# Shaping a nanobody against an Omnitrophota RNA-binding protein

The surface this nanobody covers lies on an RNA-binding protein from unclassified Candidatus Omnitrophota, where a helix, a neighbouring strand and nearby loops present a mix of nonpolar and charged side chains. All structures and binding effects here are predictions from modelled interfaces, not measurements.

Target sequence: MTRKKGKKPEEIGLIISQVIKKLDTKTHGSIEEIVQAWHNAVEAKAISHTKPVAIKKNILTIEVDSSTWLYMLSLKKKNTLLKMQKALGKEKIKDIRFRMGEIM

Starting nanobody: QVQLQESGGGLVQPGGSLRLSCAASGSISSDNAMGWYRQTPGNQRELVATILTEELFNYADSLKGRFTISRENAENTVYLQMNSLKPEDTAIYYCKYVDFGSPRGPETYWGQGTQVTVSS

The predicted pose of the binder on its target:
């Protein structure tokens, strides 16, 4: 649905949900948005093996606790980056880098 | 169940400094973020700073480098060092804790708030 119309009941429900989310964004920090976007961009199984740890010059660094997960995430990097950009905006995130680390 | 204990607020003259502390206790998850928000009468709560790691933090643009957030993971404590305080910084400051490890999605906890008053 790419139309800008809130005339159907289902579209009214979506508009109300968007208003509620906009009201919440004034209480959310950008760090919370990054963590949530990451959780939504990867498989649920990957969440416990990864952690956002830094963002510098719009490059997000993710620590990964195993070489297997690092390899799998690297294969999917382009698609994951697109999802992150859709959620946060291209100006906020330009690339994702992975490094081995302990998830604590 | 996470409990937040705030301290460090008070009355200070313009140009002064305060350091806020917030200690989290209870069912602390390893996947959490902490932060500070503030609220003035008649306005919505606004972000001051949030932190996940020593390398992943954010500040509201209006602070212009006067405030520094840090955390001590071993004690589950977040700090806000506030320097060069201005009357515009007068507000109730709230500690926020977000647990990202909950299976039902993020769970948010707020402190009771601590008053910061900057007055000449």
């Amino acid at each position: 649905m790419t139309r800008k119309k809130g005339k159907k009941p289902e579209e009214i429900g979506l508009i109300i949900s968007q208003v509620i989310k906009k009201l919440d964004t004034k209480t959310h920090g950008s760090i919370e948005e990054i963590v949530q976007a990451w959780h939504n961009a990867v498989e649920a199984k990957a969440i416990s093996h990864t952690k956002p740890v830094a963002i510098k010059k719009n490059i997000l660094t993710i620590e990964v606790d195993s070489s297997t997960w690092l390899y799998m995430l690297s294969l999917k990097k382009k698609n994951t980056l697109l999802k992150m950009q859709k959620a946060l905006g291209k100006e906020k995130i330009k690339d994702i880098r992975f490094r081995m680390g302990e998830i604590m | 169940q996470v409990q937040l204990q705030e301290s460090g607020g008070g009355l200070v003259q313009p140009g002064g400094s305060l350091r806020l502390s917030c200690a989290a206790s209870g069912s602390i998850s390893s996947d959490n973020a902490m932060g500070w928000y503030r609220q003035t009468p008649g306005n919505q709560r606004e972000l001051v700073a949030t932190i996940l790691t020593e390398e992943l933090f954010n500040y509201a643009d209006s602070l212009k480098g006067r405030f520094t957030i840090s955390r001590e993971n071993a004690e589950n404590t977040v700090y806000l060092q506030m320097n060069s305080l201005k009357p515009e910084d007068t507000a109730i400051y709230y500690c926020k804790y977000v647990d990202f490890g909950s299976p039902r999605g993020p769970e948010t906890y707020w402190g009771q708030g601590t008053q910061v008053t900057v007055s000449s």

Numbering runs sequentially along each chain, without an antibody scheme, and residues are the binder's unless marked as the target's. Each design makes its swaps in the template, the best sequence so far.

## 1. What does L56->M + F100->G do?

L56 in CDR2 rests against target I31 and the target strand from P52 to I55, while F100 in CDR3 covers target helix residues E32, V35 and H39. The pair is expected to hurt badly. No reliable binding arrangement emerges, perhaps because two nonpolar contacts are disturbed at once.

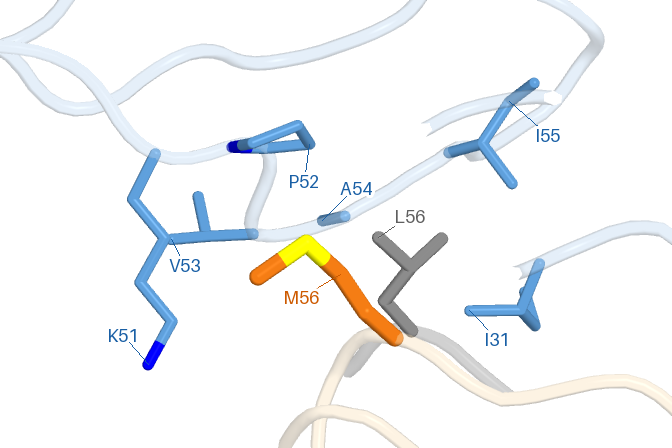
L56->M, laid onto the template's pose near target I31 and K51 to I55, with the old side chain gray, the new one orange and target residues blue. Each close-up shows one of several predicted models, with close polar atoms joined by dashes; the text follows the consensus of the predictions, so the two can differ.

## 2. How does T50->Y + K96->R fare?

T50 in CDR2 touches target I31. K96 in CDR3 forms a salt bridge with target E32 and a hydrogen bond to the backbone of target T27. These swaps are expected to hurt greatly, leaving the binder's placement uncertain. Arginine keeps the charge, so added bulk or altered geometry may be responsible.

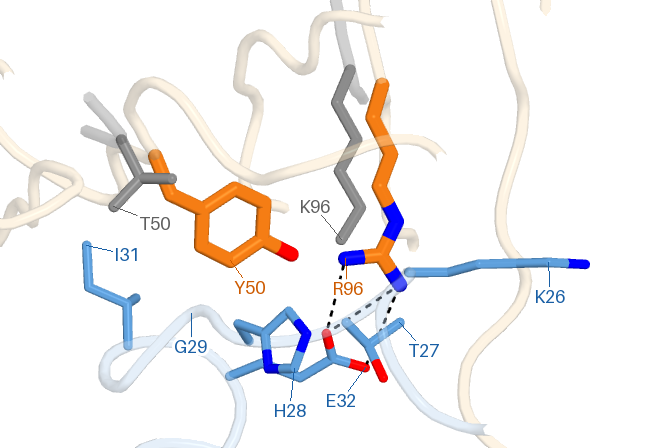
T50->Y + K96->R near target T27, I31 and E32.

## 3. What about L56->Y + F100->L?

L56 lies on the target strand and F100 on the target helix. Changing them this way is expected to hurt severely. The complex cannot be modelled with confidence, which suggests that hydrophobic character alone is not enough at one or both positions.

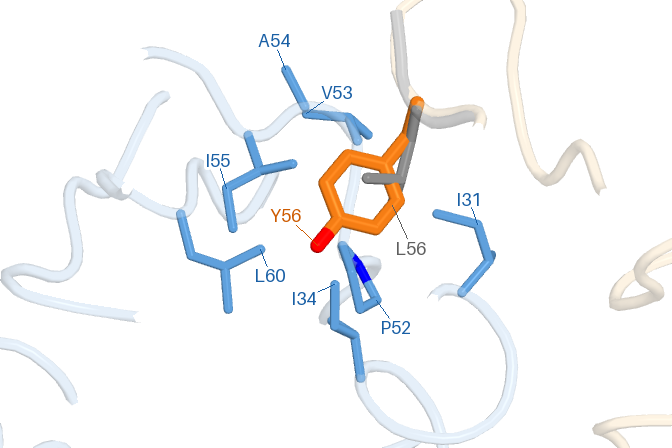
L56->Y, laid onto the template's pose near target I31, I34 and P52 to I55.

## 4. What follows from D31->I?

D31 in CDR1 only grazes target H39. The swap is expected to help, and this design becomes the template. Isoleucine leans on target K51, whose hydrocarbon stem plausibly suits it, although T50, L52 and V98 lose their respective contacts with target I31, P52 and E32.

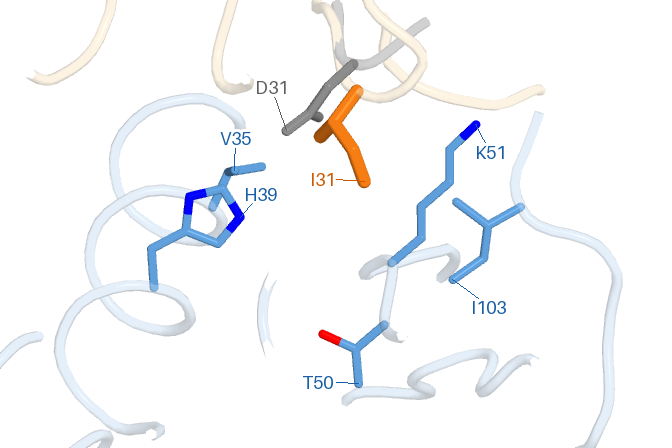
Binder D31->I near target H39, K51 and I103.

## 5. Does N58->V matter?

N58 in CDR2 sits against target I31. Valine here is expected to hurt. It reaches target T25 as well as target I31, and the binder shifts. The added contact may not compensate for placing a branched, nonpolar group where a polar amide fits.

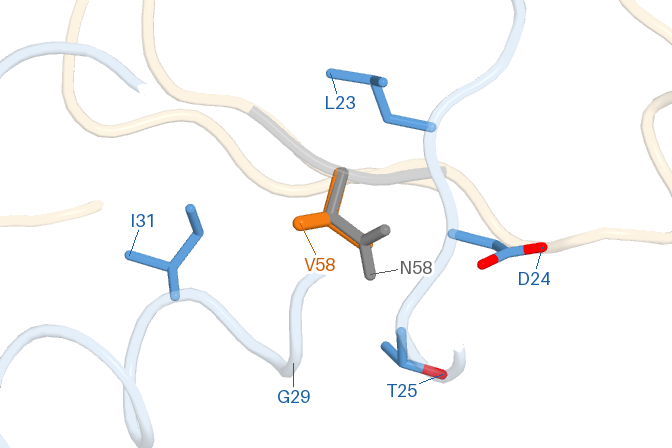
N58->V near target T25 and I31, with the old binder laid onto the new pose.

## 6. What comes of T53->S + R104->S?

T53 in CDR2 touches target V53 and hydrogen-bonds to its backbone, while R104 in CDR3 has no lasting target contact. Together the swaps are expected to hurt. The binder moves, and S53 keeps the bond but loses the packing. Threonine's methyl group may matter, though its effect is not isolated.

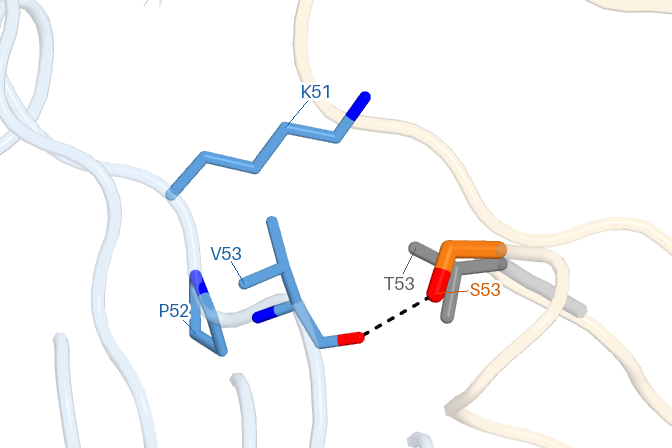
T53->S beside target K51, P52 and V53.

## 7. How does L52->Y affect the interface?

L52 in CDR2 contacts target I31 in the template. Tyrosine is expected to hurt a great deal. No dependable pose results, possibly because the ring is too large for the space leucine fills.

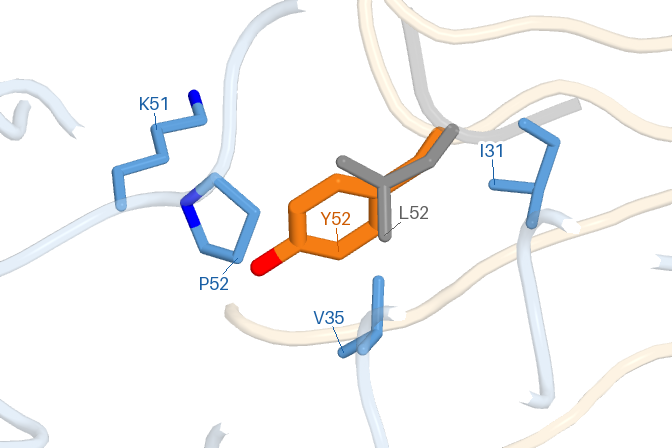
L52->Y among target I31, V35, K51 and P52.

## 8. What happens with S30->N?

Binder S30 in CDR1 lies against target M104. The swap is expected to make little difference, so the template stays. Asparagine keeps the same contact, suggesting room for either small polar residue.

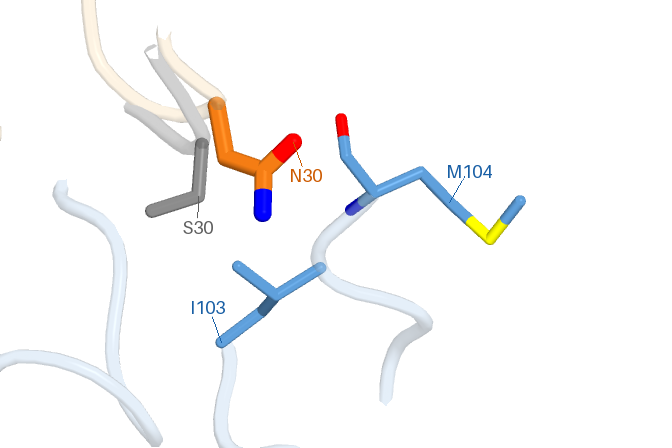
Binder S30->N beside target I103 and M104.

## 9. Where does F57->L + F100->S lead?

F57 in CDR2 brushes target I31, and F100 covers target E32 and V35. This combination is expected to hurt. L57 remains peripheral, while S100 touches target H39 and hydrogen-bonds to it through its own backbone. Framework Y37, T50 and K96 also gain contacts, but these may not repay the lost aromatic packing.

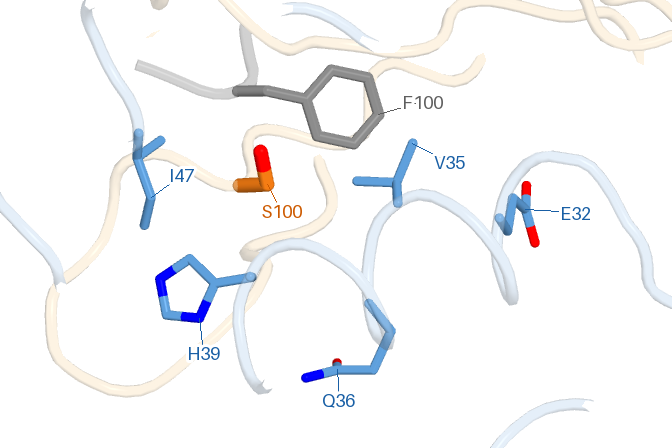
F100->S near target E32, V35 and H39.

## 10. What is the effect of I31->F + F57->G?

Binder I31 leans on target K51, and F57 skims target I31. The design is expected to hurt binding sharply. F31 reaches target V35, K51 and P52, yet L56 and N58 lose hold of target I31. The ring might displace CDR2, or glycine might loosen that loop.

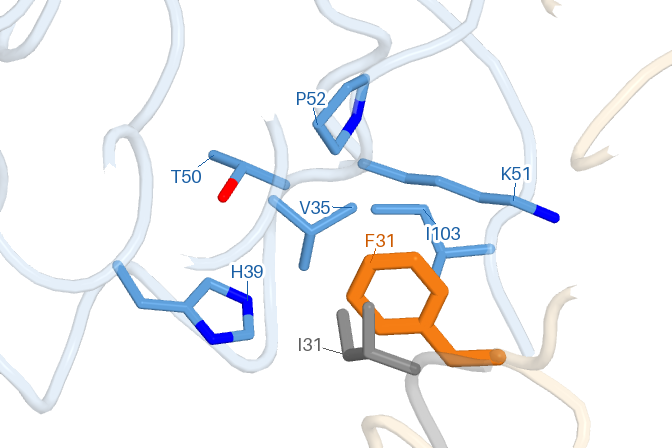
Binder I31->F near target V35, K51 and P52.

## 11. How does L56->I + G101->L turn out?

L56 spans target I31 and P52 to I55, whereas G101 in CDR3 has no consistent partner. The pair is expected to help and is carried forward. I56 keeps leucine's partners, and L101 just reaches target H39 and I47.

As the binder shifts, its S30 gains target I103, E55 loses a salt bridge to target R99, and N58 leaves target I31. Isoleucine's branching may suit the strand, but either swap could be responsible.

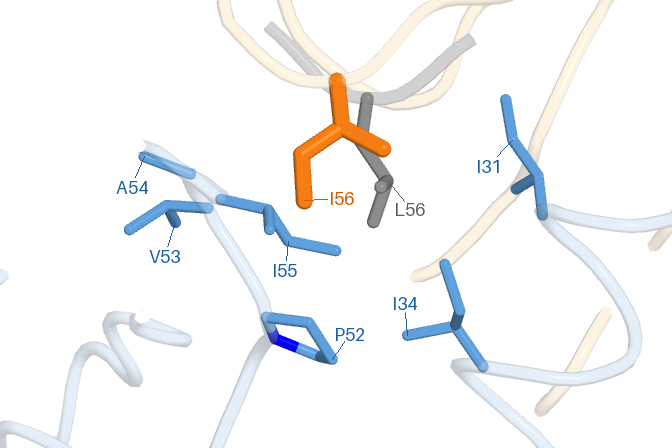
L56->I against target I31 and P52 to I55.

## 12. What does E55->G + I56->L change?

E55 in CDR2 touches target A54 and pairs with the charge of target K56, while binder I56 lies on target I31 and the strand. These swaps are expected to hurt heavily, and no trustworthy pose remains. Lost charge pairing, a looser backbone and leucine's shape could each contribute.

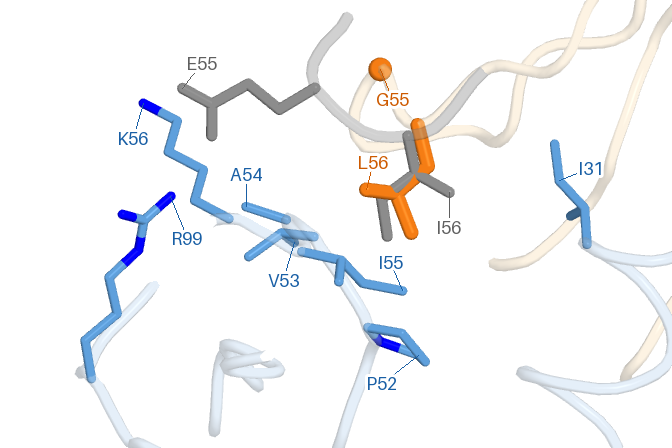
E55->G + I56->L, laid onto the template's pose near target I31, A54, K56 and R99.

## 13. What results from S30->R + L52->F?

Binder S30 touches target I103 and M104, and its backbone hydrogen-bonds to target K51. L52 nestles among target I31, V35 and P52. Replacing both is expected to hurt badly. In a shifted pose, R30 bonds to the backbone of target S48, F52 adds target K51, and I56 loses target I55. The larger side chains may push the binder out of register.

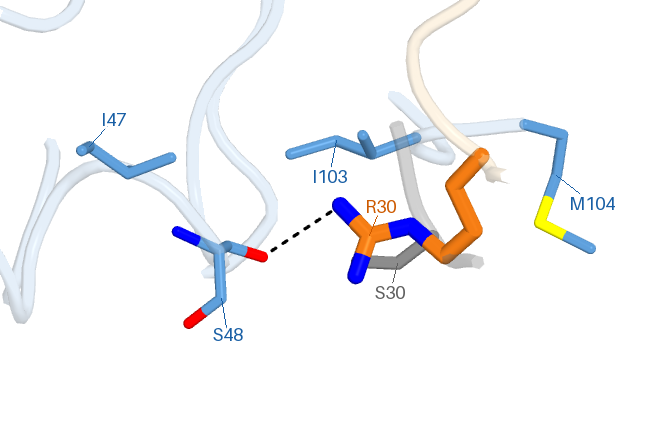
Binder S30->R near target S48, I103 and M104.

## 14. How does F57->T + P106->M compare?

F57 makes only glancing contact with target I31, and P106 in CDR3 rests on target Q36. The swaps are expected to help, and both enter the template. The pose adjusts, with T57 still peripheral and M106 against target E32. Methionine's flexible reach may fit the helix better, though neither swap is tested alone.

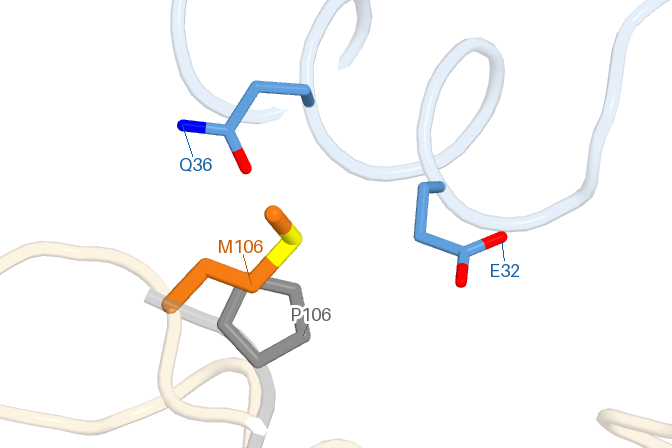
P106->M beside target E32 and Q36.

## 15. What does L52->F do alone?

L52 sits between target I31, V35 and P52. Phenylalanine by itself is expected to hurt severely, with no convincing placement of the binder. Taken with the tyrosine result, this suggests that the site accommodates aromatic rings poorly.

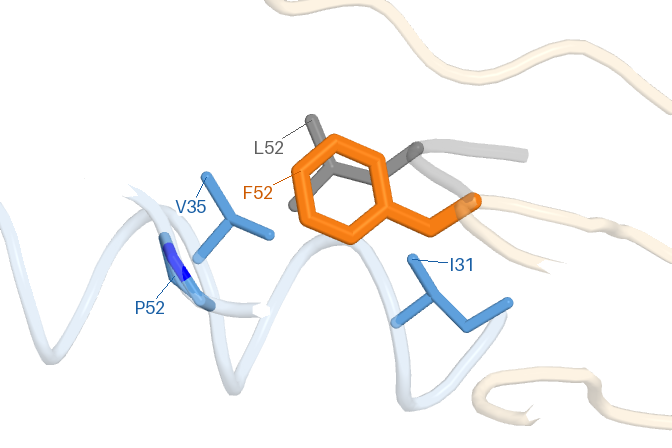
L52->F among target I31, V35 and P52.

## 16. What about I56->L + N58->Y?

I56 contacts target I31 and the strand, while N58 scarcely meets target S30. This pair is expected to hurt greatly. L56 keeps the same partners, and Y58 lies on target S30 and I31. Elsewhere, L52 trades target P52 for target K51, E55 regains target R99, and M106 loses target E32. These contacts do not clearly explain so large a setback.

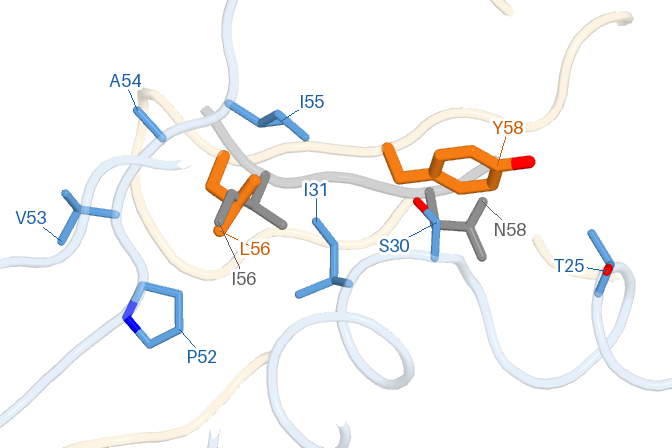
I56->L + N58->Y near target S30, I31 and P52 to I55.

## Which design comes out on top?

Design 14 is the best overall and is predicted to bind far better than the start. It carries D31->I + L56->I + F57->T + G101->L + P106->M, and its interface is modelled with confidence.

Final nanobody: QVQLQESGGGLVQPGGSLRLSCAASGSISSINAMGWYRQTPGNQRELVATILTEEITNYADSLKGRFTISRENAENTVYLQMNSLKPEDTAIYYCKYVDFLSPRGMETYWGQGTQVTVSS

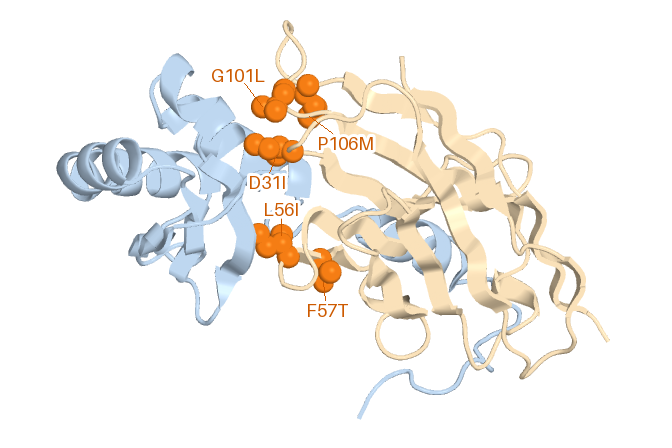
The whole final complex, with the target pale blue, the binder pale orange and side chains that differ from the start as orange spheres.

## What does this target want from a binder?

The predictions favor a CDR2 that fits closely between the target's helix and strand: leucine at 52, isoleucine at 56, and threonine at 53 bonding to the backbone of target V53, with E55 alongside. In CDR1, they favor a small polar residue at 30 and isoleucine at 31, against target K51 and I103. In CDR3, K96 pairs with target E32, while nonpolar V98, F100 and M106 gather around that same residue.

The clearest things to avoid are an aromatic ring at 52 and valine at 58. Paired swaps also argue, less directly, against shrinking F100, putting glycine at 55 or 57, returning to leucine at 56, or enlarging 50 and 96 together. Side-chain shape appears to matter more here than simply reaching additional target residues.